The surface that this nanobody covered on its target, a Gp53 family protein from Bifidobacterium, was part helix and part loop. The helices presented basic and aromatic side chains, while a neighboring loop offered a leucine followed by a run of aspartates.

Target sequence: MRIELTVDVPPAHWVTENGPHGSHWALSRKRRALKELGYLRCLNGARGVHMAKAHVTAYVQYPSNNRADPTNAGPTAKPIIDGFTWAGLWLDDDSAHVLGPDFRREQGTTGVKGLHRIRFVVEDASAVAVGREA

Starting nanobody: EVQLVESGGGLVQAGGSLRLSCAASGFSIRNSILTWYRQAPGKEREWVAAINQFLITDYADSVKGRFTISRDNSKNTVYLQMNSLKPEDTAVYYCNVKKLSLIEDDERYWGQGTQVTVSS

Co-folded model of the target and the binder:
């Protein structure tokens, strides 16, 4: 089974590790907004879907043709994925149930100033071992 | 403020049974993912079983069919029923709670563990 959940992230909610040294208060509000966005997107795009084991690839589309490494989307993607967990897409987002996210750069720009877009591709991973067995 | 207290461990013969309990205080487990881990001497901590807020469960292959995780939200407690115990099940068993919230960051809490020893 394979689903796609695409999330538009306005500039006010985009979080990077190398961003300004803002207050913990401001960062907490961004993470909360991102978690709500992930939750609602999952309910609208994958209502009633549950994956026993999943592999997640995050295709990150930037507002410009900069050279940003898509892994810098990690701080933004994490709370969105927490929203998927809250919606029940999987039992838990730990390594026993979720592989990834693997980050890839999406082709082209979003075409809207400051807007990022993340397309989460969620695939059944029942045939892929999670972690290493001793 | 938040406390997790495991109980029910002990010494048991191979083939026997034990029931572990993890009682939570300081918050409600209703919107939580509850997980049992174990750690044998000289080994890394191993995921064993989990139950989420929707009562969906999963088990490590090594314990499927022998162990059953359950929860009682009214007693704020998660359980692990362990049947057909083997010496390989000897470990310290830890309760882990992931408190889910839409308005705060999710937080994980650990108990101190309870020893299970299975002799042949």
């Amino acid at each position: 089974m394979r689903i796609e959940l695409t999330v538009d992230v306005p500039p006010a909610h985009w979080v990077t590790e190398n961003g300004p040294h803002g207050s913990h208060w401001a960062l907490s509000r961004k993470r909360r907004a991102l978690k709500e966005l992930g939750y609602l997107r999952c309910l609208n795009g994958a209502r009633g879907v549950h994956m026993a084991k999943a592999h997640v690839t995050a295709y990150v589309q930037y507002p410009s043709n900069n050279r940003a490494d898509p892994t810098n989307a990690g701080p933004t993607a994490k709370p969105i994925i927490d929203g998927f967990t809250w919606a029940g897409l999987w039992l838990d987002d730990d390594s026993a149930h979720v592989l990834g996210p693997d980050f890839r750069r999406e082709q082209g720009t979003t075409g809207v100033k400051g807007l990022h877009r993340i397309r989460f591709v969620v695939e059944d991973a029942s045939a892929v071992a999670v972690g290493r067995e001793a | 403020e938040v406390q997790l207290v495991e109980s029910g461990g002990g010494l048991v013969q191979a083939g026997g049974s034990l029931r572990l309990s993890c009682a939570a205080s300081g918050f409600s487990i209703r919107n939580s993912i509850l997980t049992w881990y174990r750690q044998a001497p000289g080994k890394e901590r191993e995921w064993v079983a989990a139950i989420n807020q929707f009562l969906i469960t999963d088990y490590a292959d090594s314990v499927k069919g022998r162990f059953t995780i359950s929860r009682d939200n009214s007693k704020n407690t998660v359980y692990l029923q362990m049947n057909s115990l083997k010496p390989e099940d000897t470990a310290v068993y830890y309760c882990n709670v992931k408190k889910l919230s839409l308005i705060e960051d999710d937080e994980r809490y650990w108990g101190q563990g309870t020893q299970v020893t299975v002799s042949s």

All structures here were modeled, and every verdict on binding is a prediction drawn from those models, with nothing measured. Residues are numbered sequentially along each chain, without an antibody numbering scheme.

The first step was I103F in the binder's CDR3 loop, where isoleucine rested against the target's Arg32. By the model's reckoning, the variant was about as good a binder as the starting design, and it was not kept. Phenylalanine leaned on the same arginine, and the binder's Leu102 picked up a contact with the target's Glu36, to no evident benefit.

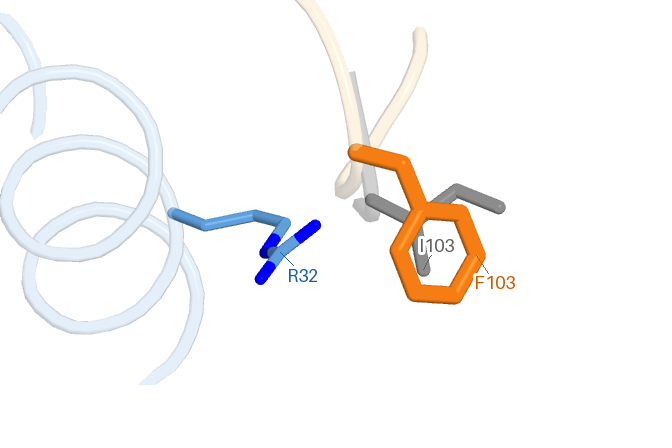
I103F beside the target's Arg32, with the old side chain in gray, the new one in orange and the target in blue. In every panel, a dashed line is a polar contact in that particular model; the description keeps to bonds found in a majority of the models.

Next, D58G removed a CDR2 aspartate that hydrogen-bonded to the target's His97. Once this swap was introduced, the predicted interaction weakened, so aspartate stayed. The variant could not be placed reliably on the target. Glycine has no side chain to make that bond, which may explain the loss, though a looser backbone could also have contributed.

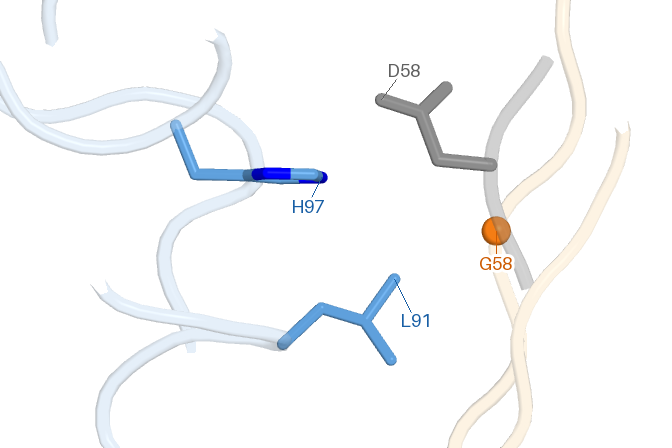
D58G with the target's Leu91 and His97.

R108M replaced a CDR3 arginine that formed a salt bridge with the target's Asp92. The binder carrying it roughly matched the best design so far in predicted binding and was set aside. Methionine made no lasting contact with the target, suggesting that this particular salt bridge had been worth little.

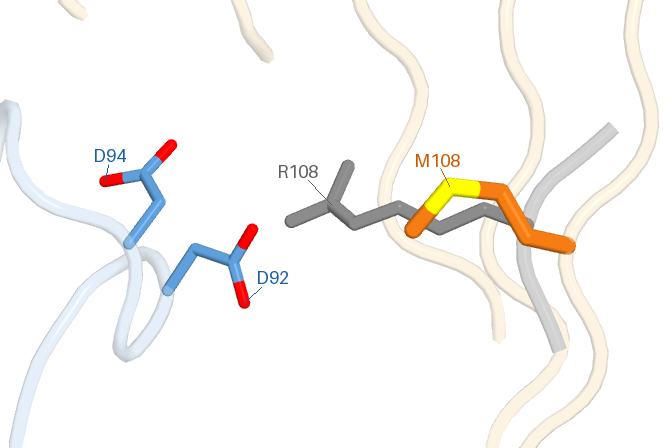
R108M with the target's Asp92 and Asp94.

I103V returned to the binder's isoleucine on the target's Arg32, this time shortening it by one carbon. Computed affinity came out level with the best design so far, and isoleucine remained. Valine still lay against the arginine. Since larger and smaller side chains served equally, this contact seemed to demand no precise fit.

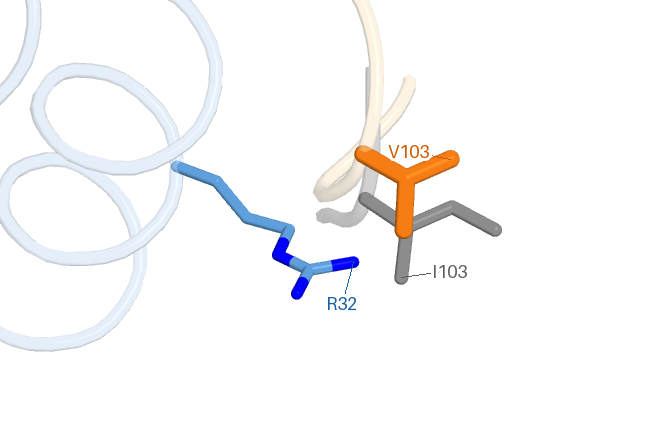
I103V beside the target's Arg32.

E104W put tryptophan in place of a CDR3 glutamate whose backbone hydrogen-bonded to the target's Lys35. Given this swap, the model expected essentially unaltered binding, and it was not adopted. The hydrogen bond survived. Because it used the binder's main chain, the identity of the side chain probably mattered little.

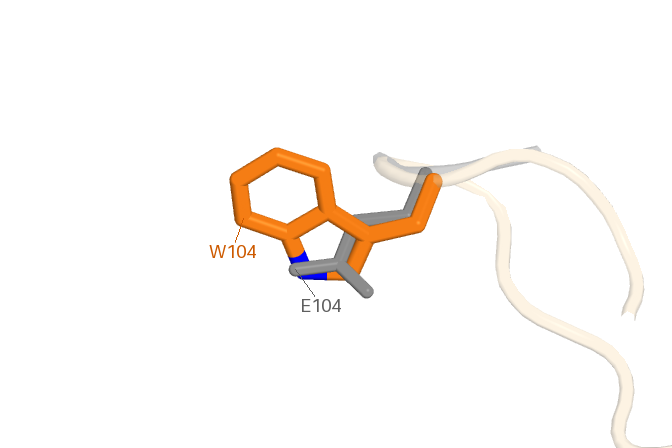
E104W on the binder, with no target residue near enough to be drawn.

S101K changed another CDR3 residue whose backbone bonded to the target's Lys35. Relative to the best design so far, it weakened the predicted association and was dropped. No trustworthy bound arrangement emerged, so the cause was uncertain. A long, positive lysine might have crowded the site or been repelled by the target's lysine. A backbone contact evidently did not guarantee a freely replaceable side chain.

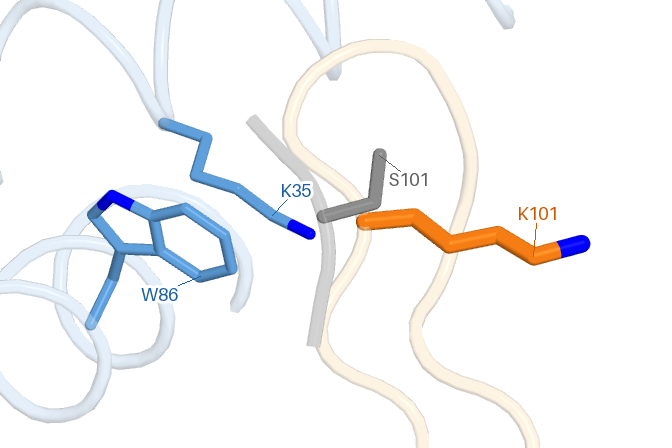
S101K with the target's Lys35 and Trp86.

In CDR2, I56T exchanged an isoleucine that sat against the target's His50 for threonine. The model judged this variant a stronger binder, and it became the best design so far. Threonine kept the same contact, so the contacts alone did not explain the gain. Possibly a smaller, more polar side chain was more comfortable beside the histidine.

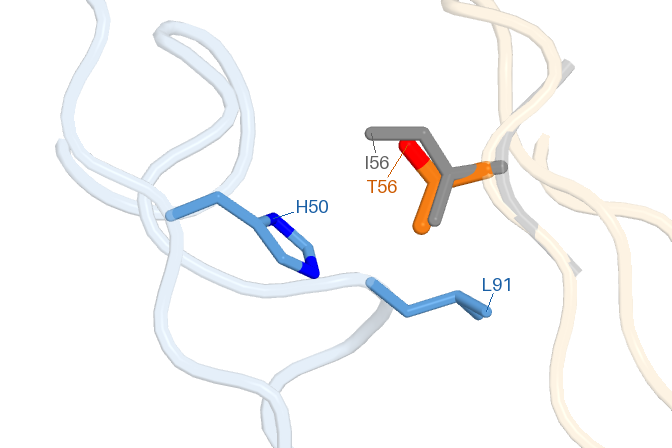
I56T with the target's His50 and Leu91.

With Thr56 now in the binder, I33Y altered a CDR1 isoleucine nestled against the target's Leu91 and Asp92. Once tyrosine went in, the modeled interaction weakened sharply, and the swap was discarded. The model found no convincing way to seat this variant. A plausible reading is that the aromatic ring was too bulky for the space beside the target's loop.

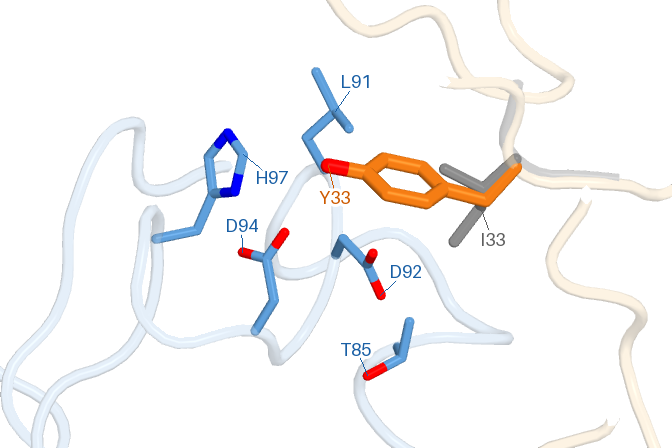
I33Y laid onto the earlier design's pose, with the target's Thr85, Leu91, Asp92, Asp94 and His97.

N52S shortened a CDR2 asparagine that lay against the target's Leu91. The binder carrying serine was predicted to underperform the best design so far, so asparagine was retained. Serine only grazed the leucine, and its shorter reach probably left that part of the interface less well filled.

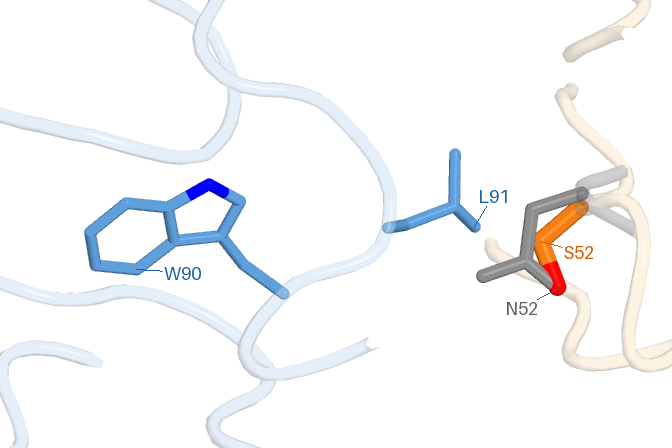
N52S with the target's Trp90 and Leu91.

A50K placed lysine at a CDR2 position where a small alanine touched the target's Leu91. Predicted affinity increased greatly over the best design so far, and the swap was carried forward. Lysine stretched along the target's Leu91, Asp92 and His97 and formed salt bridges with Asp92 and Asp94. The binder's Asn52 also gained a hydrogen bond to the backbone of the target's Leu91, while the binder's Ile33 lost touch with that leucine. Lysine likely suited this loop because its hydrocarbon stem could pack while its charged tip met the aspartates.

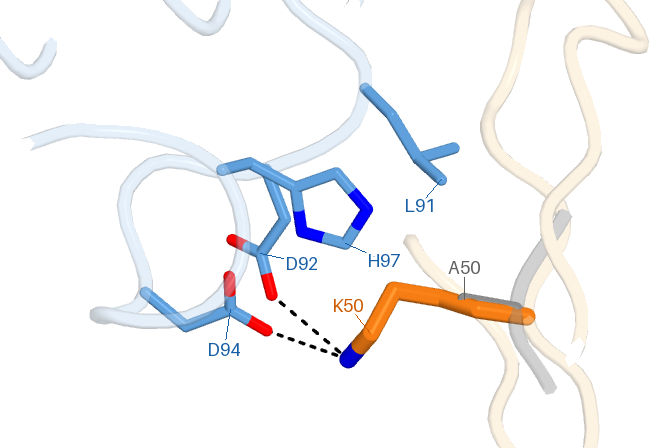
A50K with the target's Leu91, Asp92, Asp94 and His97.

On that new background, L102M replaced a CDR3 leucine lying against the target's Lys35, Tyr39 and Trp86. With methionine there, the model expected much the same binding, and leucine stayed. Methionine kept those partners and reached the target's Glu36 too. However, the binder's Gln53 lost its hydrogen bond to the target's Trp86, and the binder's Ile103 left the target's Arg32, so gains and losses may have canceled.

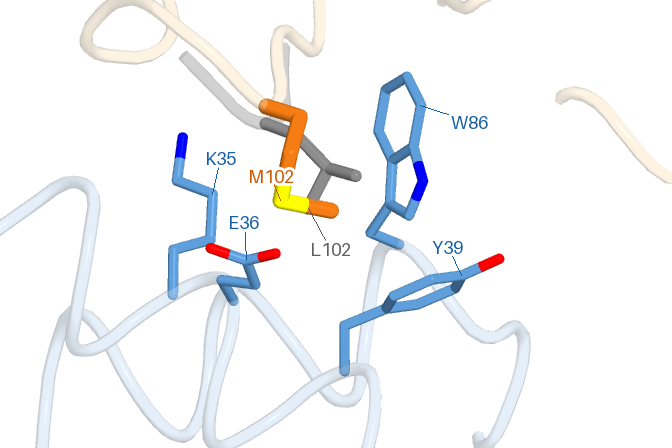
L102M with the target's Lys35, Glu36, Tyr39 and Trp86.

I33K introduced lysine in place of the CDR1 isoleucine, which by now rested on the target's Asp92. Compared with the best design so far, it severely weakened the computed association and was rejected. Lysine lay against the target's Trp86 and formed no salt bridge. The binder's Asp106 gained contacts with that tryptophan, but the binder's Asn31, Trp47 and Lys50 lost their packing against the target's Trp86, Ala96 and Asp92, respectively. Taken with the tyrosine result, this suggested that the position needed a compact, nonpolar side chain.

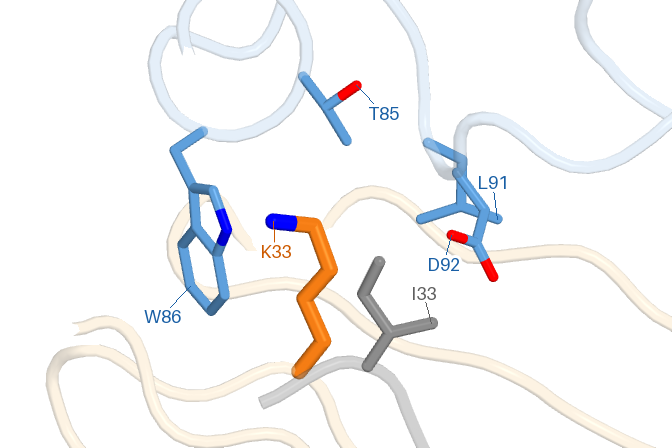
I33K with the target's Thr85, Trp86, Leu91 and Asp92.

L100P substituted proline for a CDR3 leucine that leaned on the target's Trp86. By the model's estimate, the variant was a weaker binder than the best design so far, and it went no further. Proline still touched the tryptophan, but the binder's Asn31 no longer did. The binder's Leu102 also left the target's Tyr39, and the binder's Asn52 lost its bond to the target's Leu91. Proline's constrained backbone may have reshaped CDR3 and shifted the wider interface.

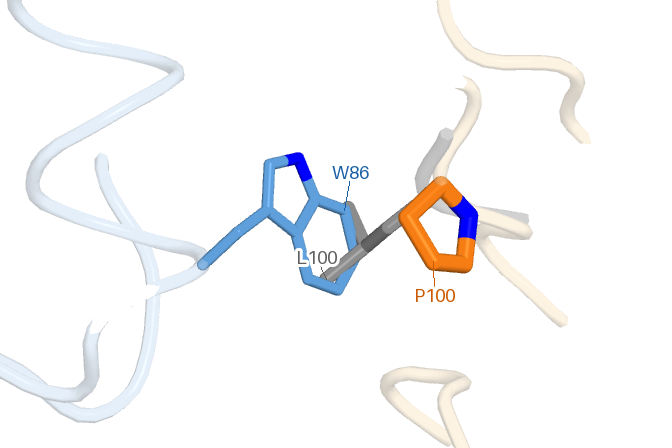
L100P beside the target's Trp86.

Q53R changed a CDR2 glutamine that hydrogen-bonded to the backbone of the target's Trp86. Once arginine was introduced, the predicted interaction strengthened, making this the best design so far. Arginine preserved the hydrogen bond and also settled against the tryptophan. That added packing, gained without giving up the polar contact, was the likely benefit.

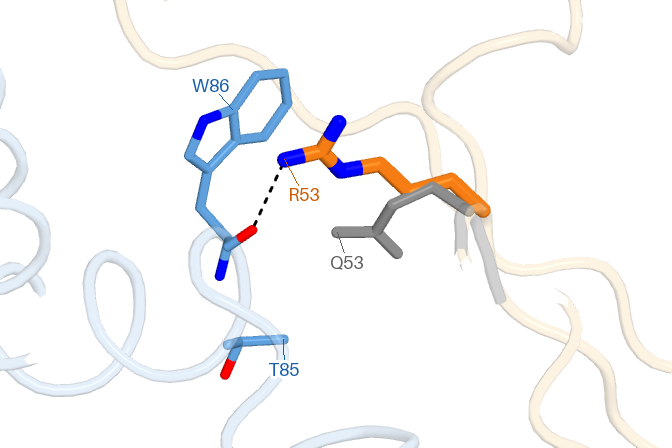
Q53R with the target's Thr85 and Trp86.

Next door, F54V replaced the binder's phenylalanine covering the target's Ala87 and Gly88. The binder carrying valine fell far short of the best design so far in modeled binding, so phenylalanine stayed. Valine held no consistent contact with the target. Alanine and glycine offer little side chain to grip, and a broad ring could probably lie across them where valine could not reach.

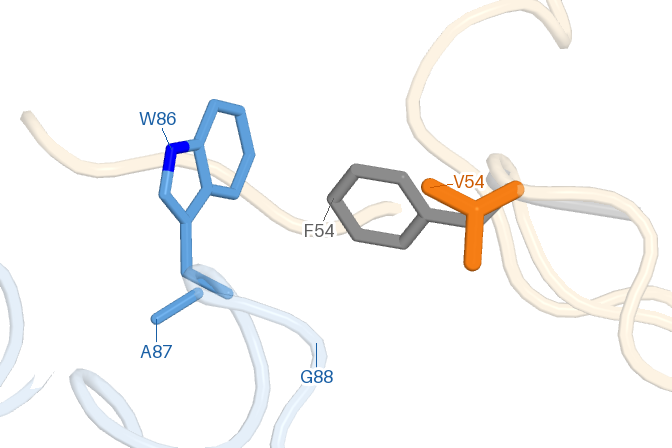
F54V with the target's Trp86, Ala87 and Gly88.

D106E lengthened a CDR3 aspartate that formed a salt bridge with the target's Lys35 while sitting near the target's similarly charged Asp82. Predicted affinity was about equal to that of the best design so far, and the swap was not taken up. Glutamate lost the bridge and remained near the negative charge, so that bridge apparently contributed little overall.

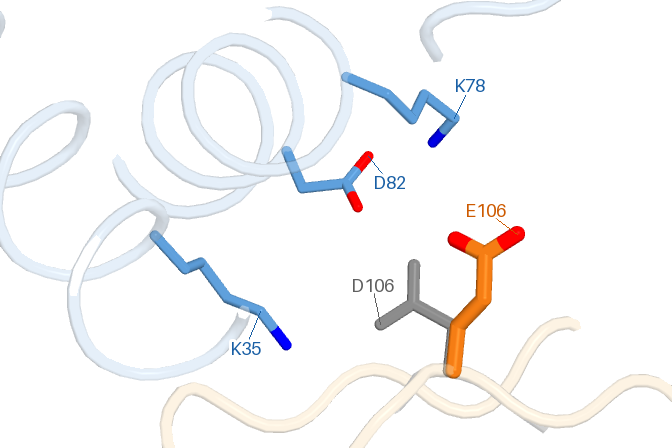
D106E with the target's Lys35, Lys78 and Asp82.

The best design overall combined I56T, A50K and Q53R, all in CDR2. It was predicted to bind far better than the starting nanobody, and its interface was modeled with confidence.

Final nanobody: EVQLVESGGGLVQAGGSLRLSCAASGFSIRNSILTWYRQAPGKEREWVAKINRFLTTDYADSVKGRFTISRDNSKNTVYLQMNSLKPEDTAVYYCNVKKLSLIEDDERYWGQGTQVTVSS

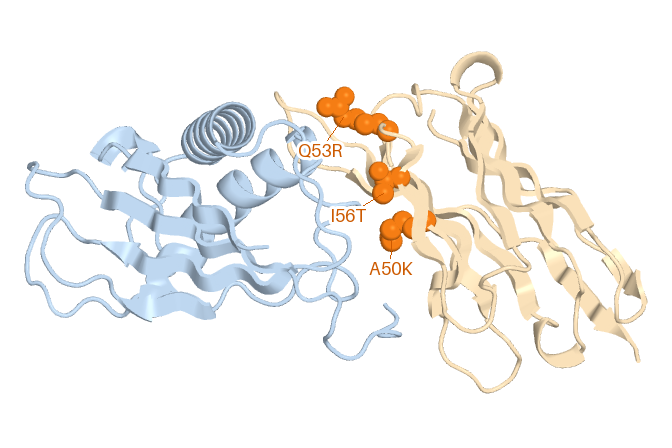
The whole final complex, with the target in pale blue, the binder in pale orange and the side chains that differ from the start as orange spheres.

For this target, the predictions favored a binder that closely engaged the stretch from the target's Trp86 to His97. On the binder, that meant lysine at position 50 to reach the aspartates, arginine at 53 to both bond with and pack against the tryptophan, and an aromatic ring at 54 over the alanine and glycine. Threonine was preferred to isoleucine at 56, asparagine to serine at 52, and a hydrogen-bonding aspartate to glycine at 58.

In the binder's CDR3, the predictions favored keeping Leu100 and Ser101, whereas positions 102, 103, 104, 106 and 108 tolerated the swaps tried without improving. Its Lys98 and Asp105 formed salt bridges but were never varied. The changes to avoid, by these predictions, were lysine at binder position 101, proline at 100 and, above all, a small side chain at 54 or a long or bulky one at 33. Added positive charge was favored only where the side chain could also fit and find a bonding partner.